# Antibody Fv design against a polyketide cyclase

The target is a polyketide cyclase from Oxalobacteraceae: MSDTTTLKETATAFLRLTAGGQVDDAFARYAAPGFRHHNPYFAADVATLRAAMKENAVRFPHMVYEVQRAIAEGPLVAVHARAVMEEGGMELATVHILRFEEGRIAEMWDIAQAAPVPMANRDGMF

The starting Fv, numbered sequentially along each chain: VH: EVQLQQSGPVLVKPGASVKISCKASGYDFDDDLMHWVRQSNGKSLEWIGRIDPDEGHASYKHNFKDKASLTVDKSSSTAYMELHSLTSEDSAVYYCARGIYAYWGQGTTLTVSS VL: QAVVTQESALTTSPGETVTLTCRSSTGAVINILFANWVQEKPDHLFTGLIAGLFSPNPGVPARFSGSLIGDKAALTITGAQTEDEAIYFCALLYGDPWVFGGGTKLTVL

This is the structural model for those sequences.
């Protein structure tokens, strides 16, 4: 259990770096060899995902990424975040699930939900 | 100002290979993917593949993996697409495009004719 | 693999407002958030109109704007002009491969 706080901090740091366009630094510091991803829109190789993250940062250089909460269970961390791609743009709720091996991220799943306009739920997504 | 300047039109016979160039300027070439797209006979656009200039890693649409080879020369900020074993069905206009589609090359017309 | 659907043709008149739409067969919202609009004019001249979500690219006339309408991406031309007669492609840029719509031929009479 002493590692749970460290895993949450590592997960959050990785996601903030990648959202901010520091993709190579994020992977060098925090990713395990053989990192696997499960984004259904990209080929399974990590090089494809890393290239997509770099392209996203060029396309949306002012992207807002705000961590709402992180939940850990064993080697898994789920990070719930608010993302806005550009000012005035659609708000996204994202969840990244990260599986750790030996303190490094070995596997990642991602899920996103866009805010409807208008939004029926007065309490919002967060 | 971002510019993508492609090599000129090409006329070749079936079975030939050609290499199309795309010289980028106005941005950091290593920081964005270069994509390749074709338009055949006024039909919709078809994605061929993309290359990461920083690592040289390329990915292809399945039907192009044996047709196209993507490379880069980082020192000249130039991307290349080589097309192999050409047939008349490969006659099209070929474009390079920076990853956000805001910046397209002017196109390279390829005509494969007996 | 996603199929992108656009109107095949639309007709408008100078000064009118016209909206072109783009839908993904998967209905995935993330695809539509990454929809881009490009204009093809004669001699294969492609111009990126909307590379973000809403605002026209630098040098693109202010009459062009992007939006999201339900499960669709939309391109609106407010006060269409005769030079806007062109083919307009929607492109879904999220993922490999990139997916293009069949294009909408806009006629301005």
């Amino acid at each position: 259990m002493s590692d749970t706080t460290t895993l949450k901090e590592t997960a959050t740091a990785f996601l903030r770096l990648t959202a901010g366009g520091q993709v190579d630094d994020a992977f060098a510091r925090y990713a395990a060899p053989g990192f696997r991803h499960h984004n259904p829109y990209f080929a399974a190789d990590v090089a494809t995902l890393r290239a997509a993250m770099k392209e996203n940062a060029v396309r949306f250089p002012h992207m807002v990424y705000e961590v709402q909460r992180a939940i850990a269970e064993g080697p898994l961390v789920a990070v719930h975040a608010r993302a806005v791609m550009e000012e005035g743009g659609m708000e996204l709720a994202t969840v990244h699930i990260l599986r750790f091996e030996e303190g490094r991220i070995a596997e990642m799943w991602d899920i996103a939900q866009a805010a409807p306009v208008p939004m029926a739920n007065r309490d919002g997504m967060f | 100002e971002v510019q993508l300047q492609q090599s000129g039109p090409v006329l070749v016979k079936p079975g030939a290979s050609v290499k199309i160039s795309c010289k980028a300027s106005g941005y950091d070439f290593d920081d964005d993917l270069m994509h390749w797209v074709r338009q055949s006979n006024g039909k919709s656009l078809e994605w061929i593949g993309r290359i990461d200039p920083d690592e040289g890693h390329a990915s292809y649409k399945h039907n192009f993996k044996d047709k196209a080879s993507l490379t880069v020369d980082k020192s000249s900020s130039t991307a290349y697409m080589e097309l192999h074993s050409l047939t008349s069905e490969d006659s099209a206009v070929y474009y390079c495009a920076r990853g956000i589609y805001a910046y397209w090359g002017q196109g390279t017309t390829l005509t494969v004719s007996s | 693999q996603a199929v992108v659907t656009q109107e095949s043709a639309l007709t408008t008149s100078p000064g009118e407002t016209v909206t072109l739409t783009c839908r993904s067969s998967t209905g995935a919202v993330i695809n539509i958030l990454f929809a881009n609009w490009v204009q093809e004019k004669p001699d294969h001249l492609f111009t990126g109109l909307i590379a973000g979500l809403f605002s026209p690219n630098p040098g693109v006339p202010a009459r062009f704007s992007g939006s999201l309408i339900g499960d669709k991406a939309a391109l609106t031309i407010t006060g269409a002009q005769t030079e806007d007669e062109a083919i307009y492609f929607c492109a879904l840029l999220y993922g490999d491969p990139w997916v293009f719509g069949g294009g909408t031929k806009l006629t301005v009479l």

All structures and outcomes here come from computational predictions of the interface, not from measurements.

## VL CDR3 and its surroundings

Trial 1 makes VL W98Y, replacing a tryptophan that rests against target E55. Checked in silico, it looks like a downgrade from the starting design. The variant cannot be placed reliably on the target; the smaller ring may cover E55 less well.

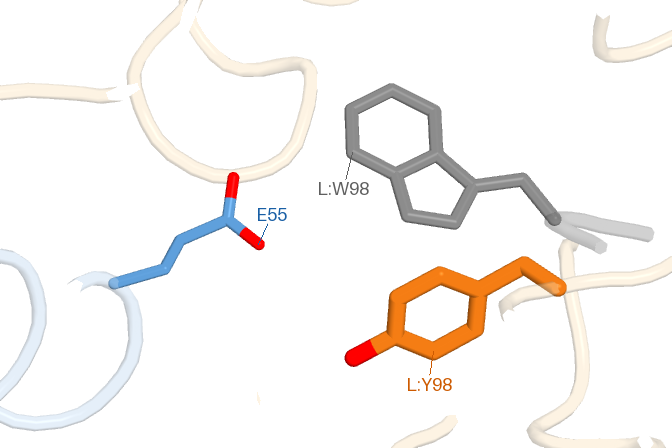
VL W98Y beside target E55, with the old side chain gray, the new one orange and target residues blue. Here and below, any dashes link polar atoms that lie close in one sampled model; the discussion ignores those that don't recur across predictions.

Trial 2 makes VL L33P/Y94L/D96G. VL L33 touches target M90, VL Y94 hydrogen-bonds to target N39 and lies against Y41 and F42, and VL D96 pairs backbones with target Y41. With these edits, the target is predicted to find the binder a far looser partner. No dependable pose emerges. Losing the tyrosine's contacts is one plausible cause.

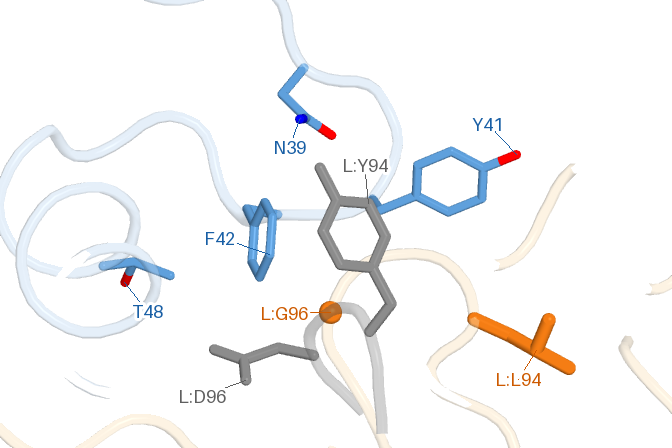
VL Y94L/D96G, laid onto the earlier pose, near target N39, Y41 and F42.

Trial 3 combines VH D52N with VL F54L/Y94R/G95L. VH D52 grazes target K54, VL F54 meets target G88 and G89, and VL Y94 and, faintly, G95 touch target Y41 and F42. Modelled binding moves sharply downward. The placement is uncertain, so contacts cannot explain the drop.

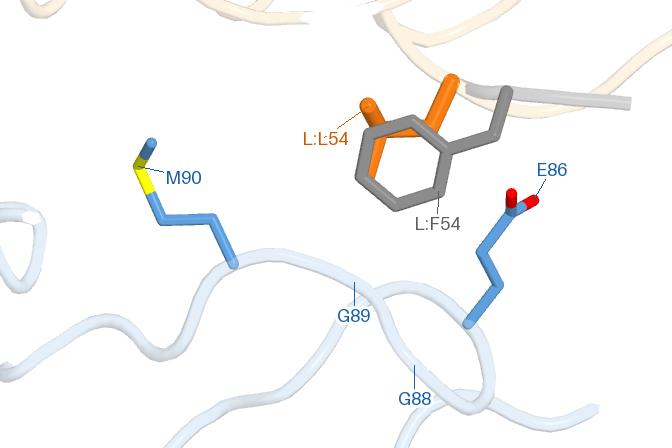
VL F54L, laid onto the earlier pose, near target G88, G89 and M90.

Trial 4 joins VH D31Y to VL L93V/G95N. The old residues only brush the target, at V58, R59 and the Y41 and F42 pair, respectively. The edits leave the predicted hold far looser, with no trustworthy pose. Lightly contacting residues may still matter for loop shape.

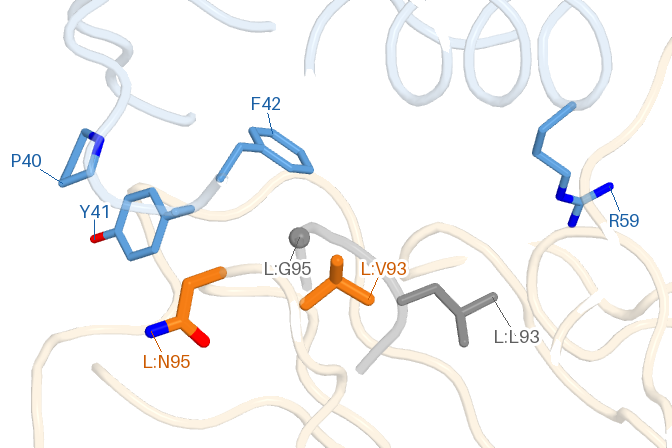
VL L93V/G95N near target Y41, F42 and R59.

## VL CDR2 and the target surface around F60

Trial 5 makes VL L53F, still on the starting design. The leucine lies against target E86 and shares a backbone hydrogen bond with it. The variant is predicted to bind more avidly and becomes the running best.

The pose shifts, and VL F53 nestles against target F60, M85, M90 and L92, a hydrophobic patch that probably suits a broad aromatic ring. Backbone hydrogen bonding to target R59 passes from VL F34 and A51 to VL S55, while VH I100 loses its contact with that arginine.

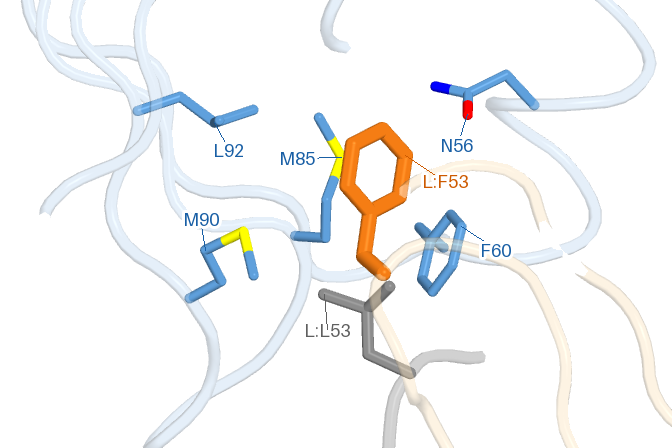
VL L53F among target F60, M85, M90 and L92, with the old binder laid onto the new pose.

Trial 6 combines VH R50K with VL S55N/P56R/L93F. VH R50 skims target T48 and A51. VL S55 and P56 hydrogen-bond to target R59, the serine also engaging E86 and F60, and VL L93 now leans on target Y41 and F42. In silico, this looks like a major downgrade. No clear pose results, though disturbed bonding around target R59 could contribute.

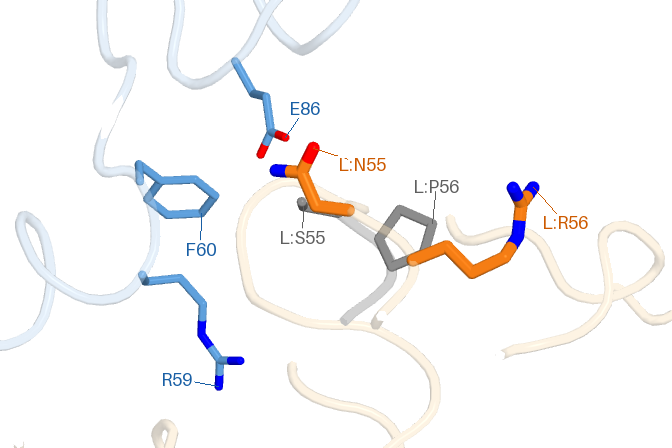
VL S55N/P56R near target R59, F60 and E86.

Trial 7 makes VL I30V/F53L/S55R, altering a contact with target Y41, the ring on the hydrophobic patch and the serine bonded to target R59 and E86. The target is expected to find this a looser partner.

The pose shifts again. VL V30 has no stable contact, VL R55 only grazes target E86, and VL L53 regains its backbone bond to E86 but reaches only F60 within the patch. These losses apparently outweigh a new salt bridge from VH R50 to target E55.

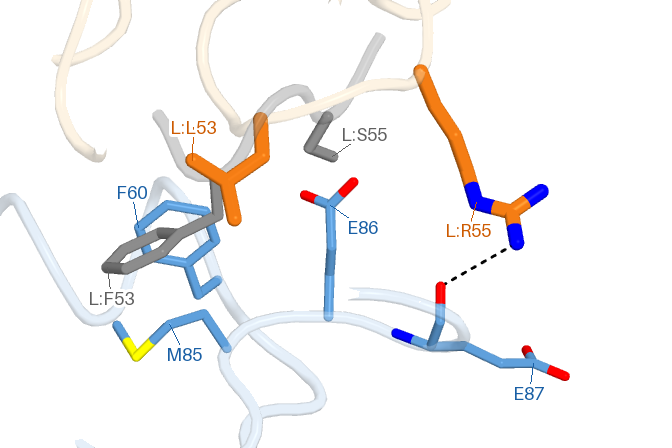
VL F53L/S55R near target F60, M85 and E86, with the old binder laid onto the new pose.

## Contacts with target K54, R59 and Y41

Trial 8 pairs VH D52F with VL F34Y/G95N. VH D52 forms a salt bridge with target K54, VL F34 has no lasting contact, and VL G95 brushes target Y41. Per the model, binding falls steeply. The pose is unresolved, but phenylalanine cannot keep the salt bridge, which may be part of the cost.

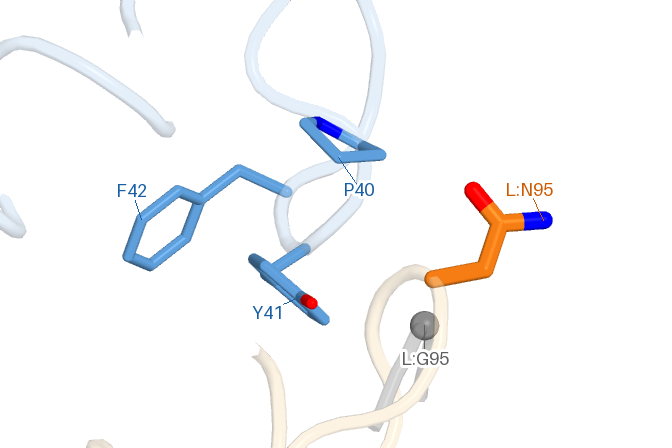
VL G95N near target P40, Y41 and F42.

Trial 9 makes VH D52G with VL S55Y/L93V, changing that same aspartate, the serine at target R59 and the leucine on target Y41 and F42. The computed hold ends up much looser than the running best's. No pose is convincing; stripping polar partners from both target K54 and R59 is a possible reason.

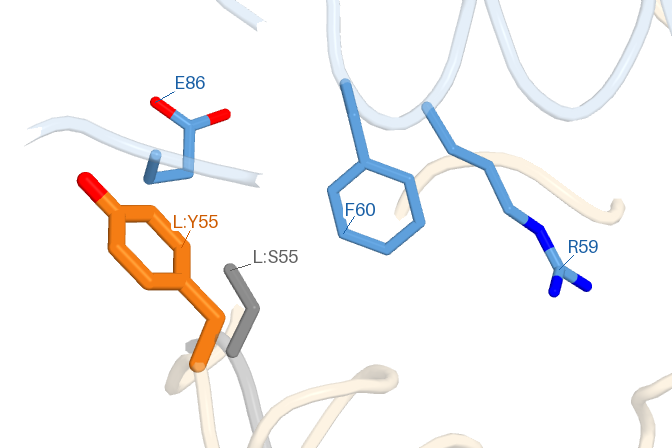
VL S55Y near target R59, F60 and E86.

Trial 10 makes VL N31W/A51Q/N57Q. VL N31 sits against target Y41, while framework VL A51 touches target R59 and VL N57 hydrogen-bonds to it. The variant is predicted to bind far less avidly. It has no reliable placement, and since every edit adds bulk, crowding is plausible.

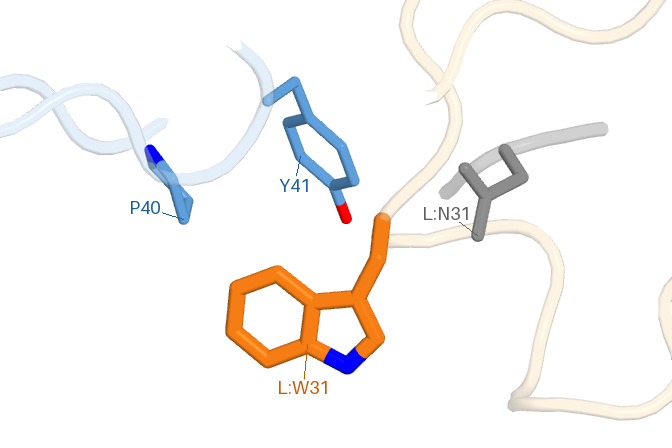
VL N31W, laid onto the earlier pose, near target P40 and Y41.

## The VH loops along the target helix, and VL CDR1 and CDR2

Trial 11 combines VH L33R/R98Y with VL G52N. VH L33 rests on the target helix at A51 and E55, while VH R98 and VL G52 graze target V58 and F60, respectively. Computationally, this looks like a severe downgrade. No firm pose emerges. Arginine may fit poorly where leucine covers the small, nonpolar target A51.

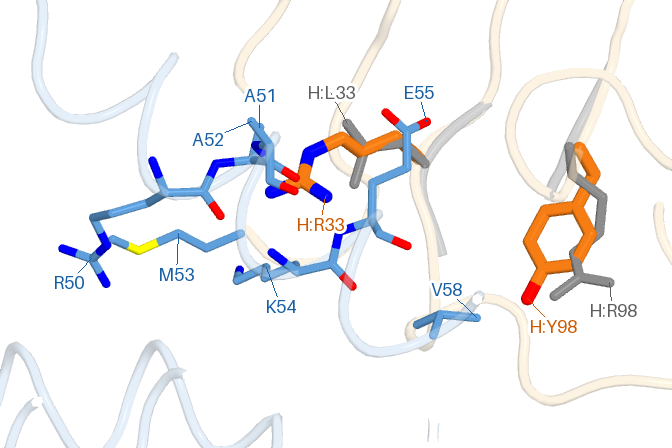
VH L33R/R98Y, laid onto the earlier pose, near target A51, E55 and V58.

Trial 12 puts VH L33R with VL F54W/G95K. Besides the helix contact, this changes VL F54 on target M90 and the glycine beside target Y41. The target is predicted to find the result a much looser partner. The geometry is uncertain, and either the arginine or the loss of a flexible glycine could be responsible.

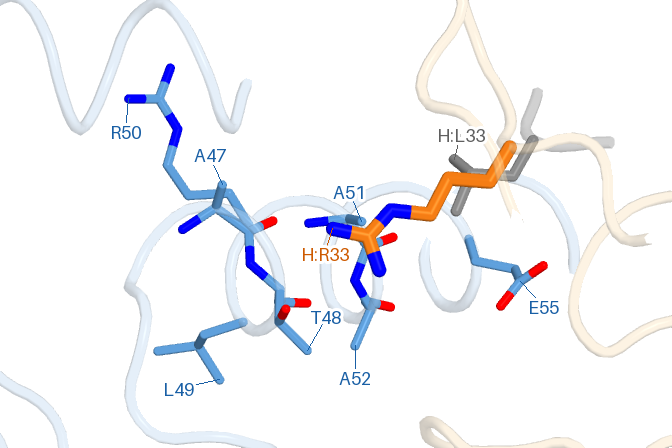
VH L33R, laid onto the earlier pose, near target A51, A52 and E55.

Trial 13 makes VH E55W with VL F53I/L93Y. VH E55 forms a salt bridge with target K54 but lies near the like-charged target D24. VL F53 covers the hydrophobic patch, and VL L93 meets target Y41 and F42. Modelled binding moves far downward, without a credible pose. Losing both the bridge and the aromatic ring probably outweighs any relief of repulsion.

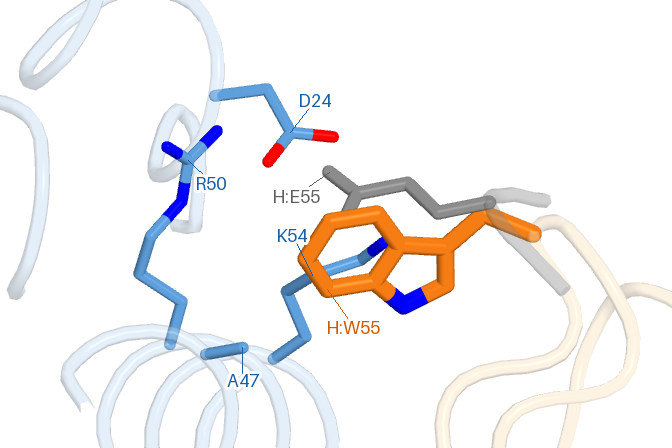
VH E55W near target D24 and K54.

Trial 14 makes VH E55D/H57Y with VL N57S, changing that glutamate, a histidine on target A47 and an asparagine bonded to target R59. The edits leave the predicted hold far looser. No pose is dependable, but the shorter aspartate and serine may fall short of their partners.

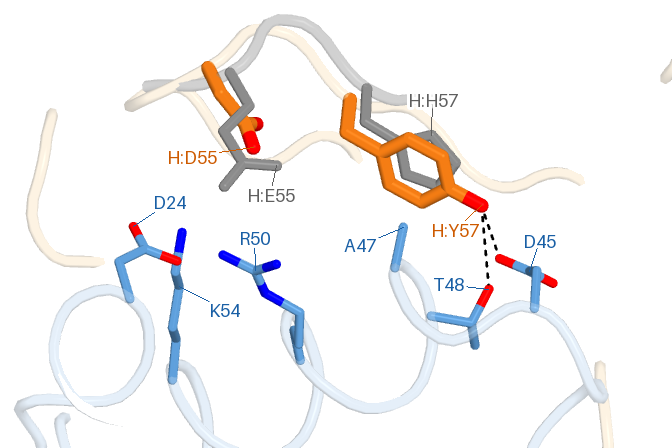
VH E55D/H57Y near target D24, A47 and K54.

Trial 15 combines VH L33I with VL S55K/Y94K. VH L33 touches target A51 and E55, VL S55 engages target R59, F60 and E86, and VL Y94 now only skims target Y41. The variant is expected to bind more avidly and becomes the running best.

VH I33 keeps the helix contacts, and VL K94 stays peripheral. VL K55 lies along target F60 and E86 and bonds to the backbone of R59, despite their like charges. VL N31 gains a hydrogen bond to target Y41, while VL P56 loses its bond to R59. Lysine may suit the acidic E86, but no edit is tested alone.

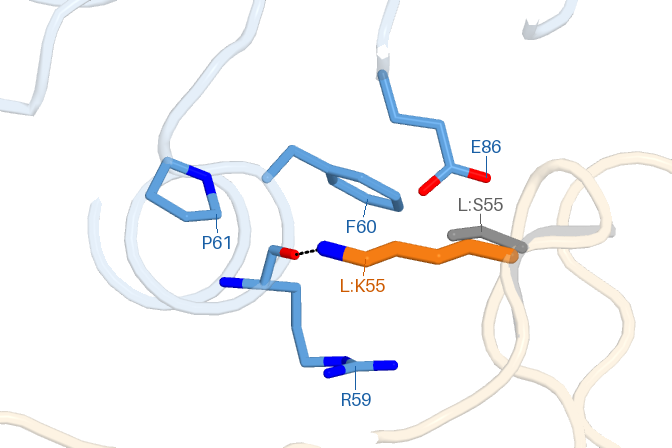
VL S55K near target R59, F60 and E86.

Trial 16 makes VH I33F/G99A with VL N31D/F34Y. VH I33 sits on the helix, VH G99 brushes target R59, VL N31 bonds to target Y41, and VL F34 lacks a persistent contact. Checked in silico, the set looks like an upgrade and is kept.

VH F33 reaches target K54 as well as A51 and E55, and VL Y34 hydrogen-bonds to target N56. VL D31 and VH A99 keep their predecessors' contacts. VH D32 gains a salt bridge with target R59 and VL I30 reaches target A112, while VL K55 loses its R59 bond and F60 contact. Broader packing and new polar bonds probably help together. VL F34Y also appears in trial 8, so it guarantees no gain.

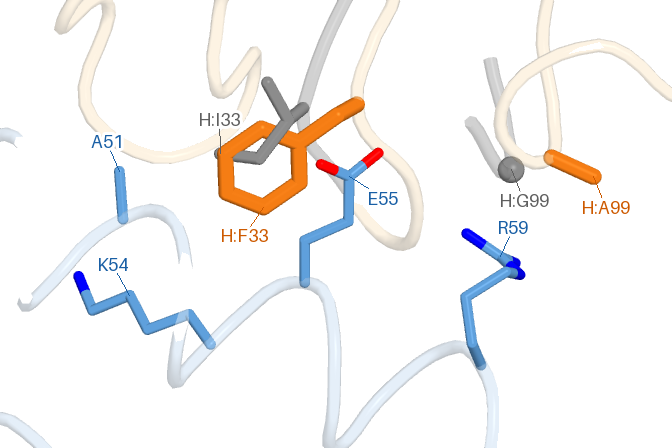
VH I33F/G99A near target A51, K54, E55 and R59.

## The whole interface

The overall best carries VH L33F/G99A and VL N31D/F34Y/L53F/S55K/Y94K. Its interface is confidently modelled, and it is predicted to bind far better than the start.

Its sequence: VH: EVQLQQSGPVLVKPGASVKISCKASGYDFDDDFMHWVRQSNGKSLEWIGRIDPDEGHASYKHNFKDKASLTVDKSSSTAYMELHSLTSEDSAVYYCARAIYAYWGQGTTLTVSS VL: QAVVTQESALTTSPGETVTLTCRSSTGAVIDILYANWVQEKPDHLFTGLIAGFFKPNPGVPARFSGSLIGDKAALTITGAQTEDEAIYFCALLKGDPWVFGGGTKLTVL

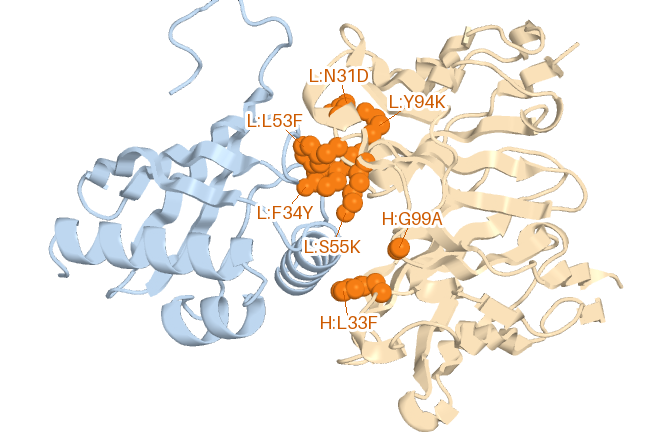
The final complex, with the target pale blue, the binder pale orange and side chains that differ from the start as orange spheres.

The predictions favor an aromatic ring at VL 53 against target F60, M85 and L92, the only gain traced to a single edit. Nearby, hydrophobic VL L33, F54 and L68 cover target M90. On the helix, they favor a hydrophobic side chain at VH 33, and at VL 98 they prefer tryptophan to tyrosine.

Around these contacts, the favored design matches charges: VH D52 and E55 with target K54, VH D32 with target R59, VH R50 with target E55, and VL K55 with target E86. VL D31 and Y34 supply hydrogen bonds to target Y41 and N56, respectively.

The predictions argue against arginine at VH 33, and against replacing VH D52 or E55 or VL N57, L93 or G95. Each of those edits comes bundled with others, so the individual warnings remain tentative.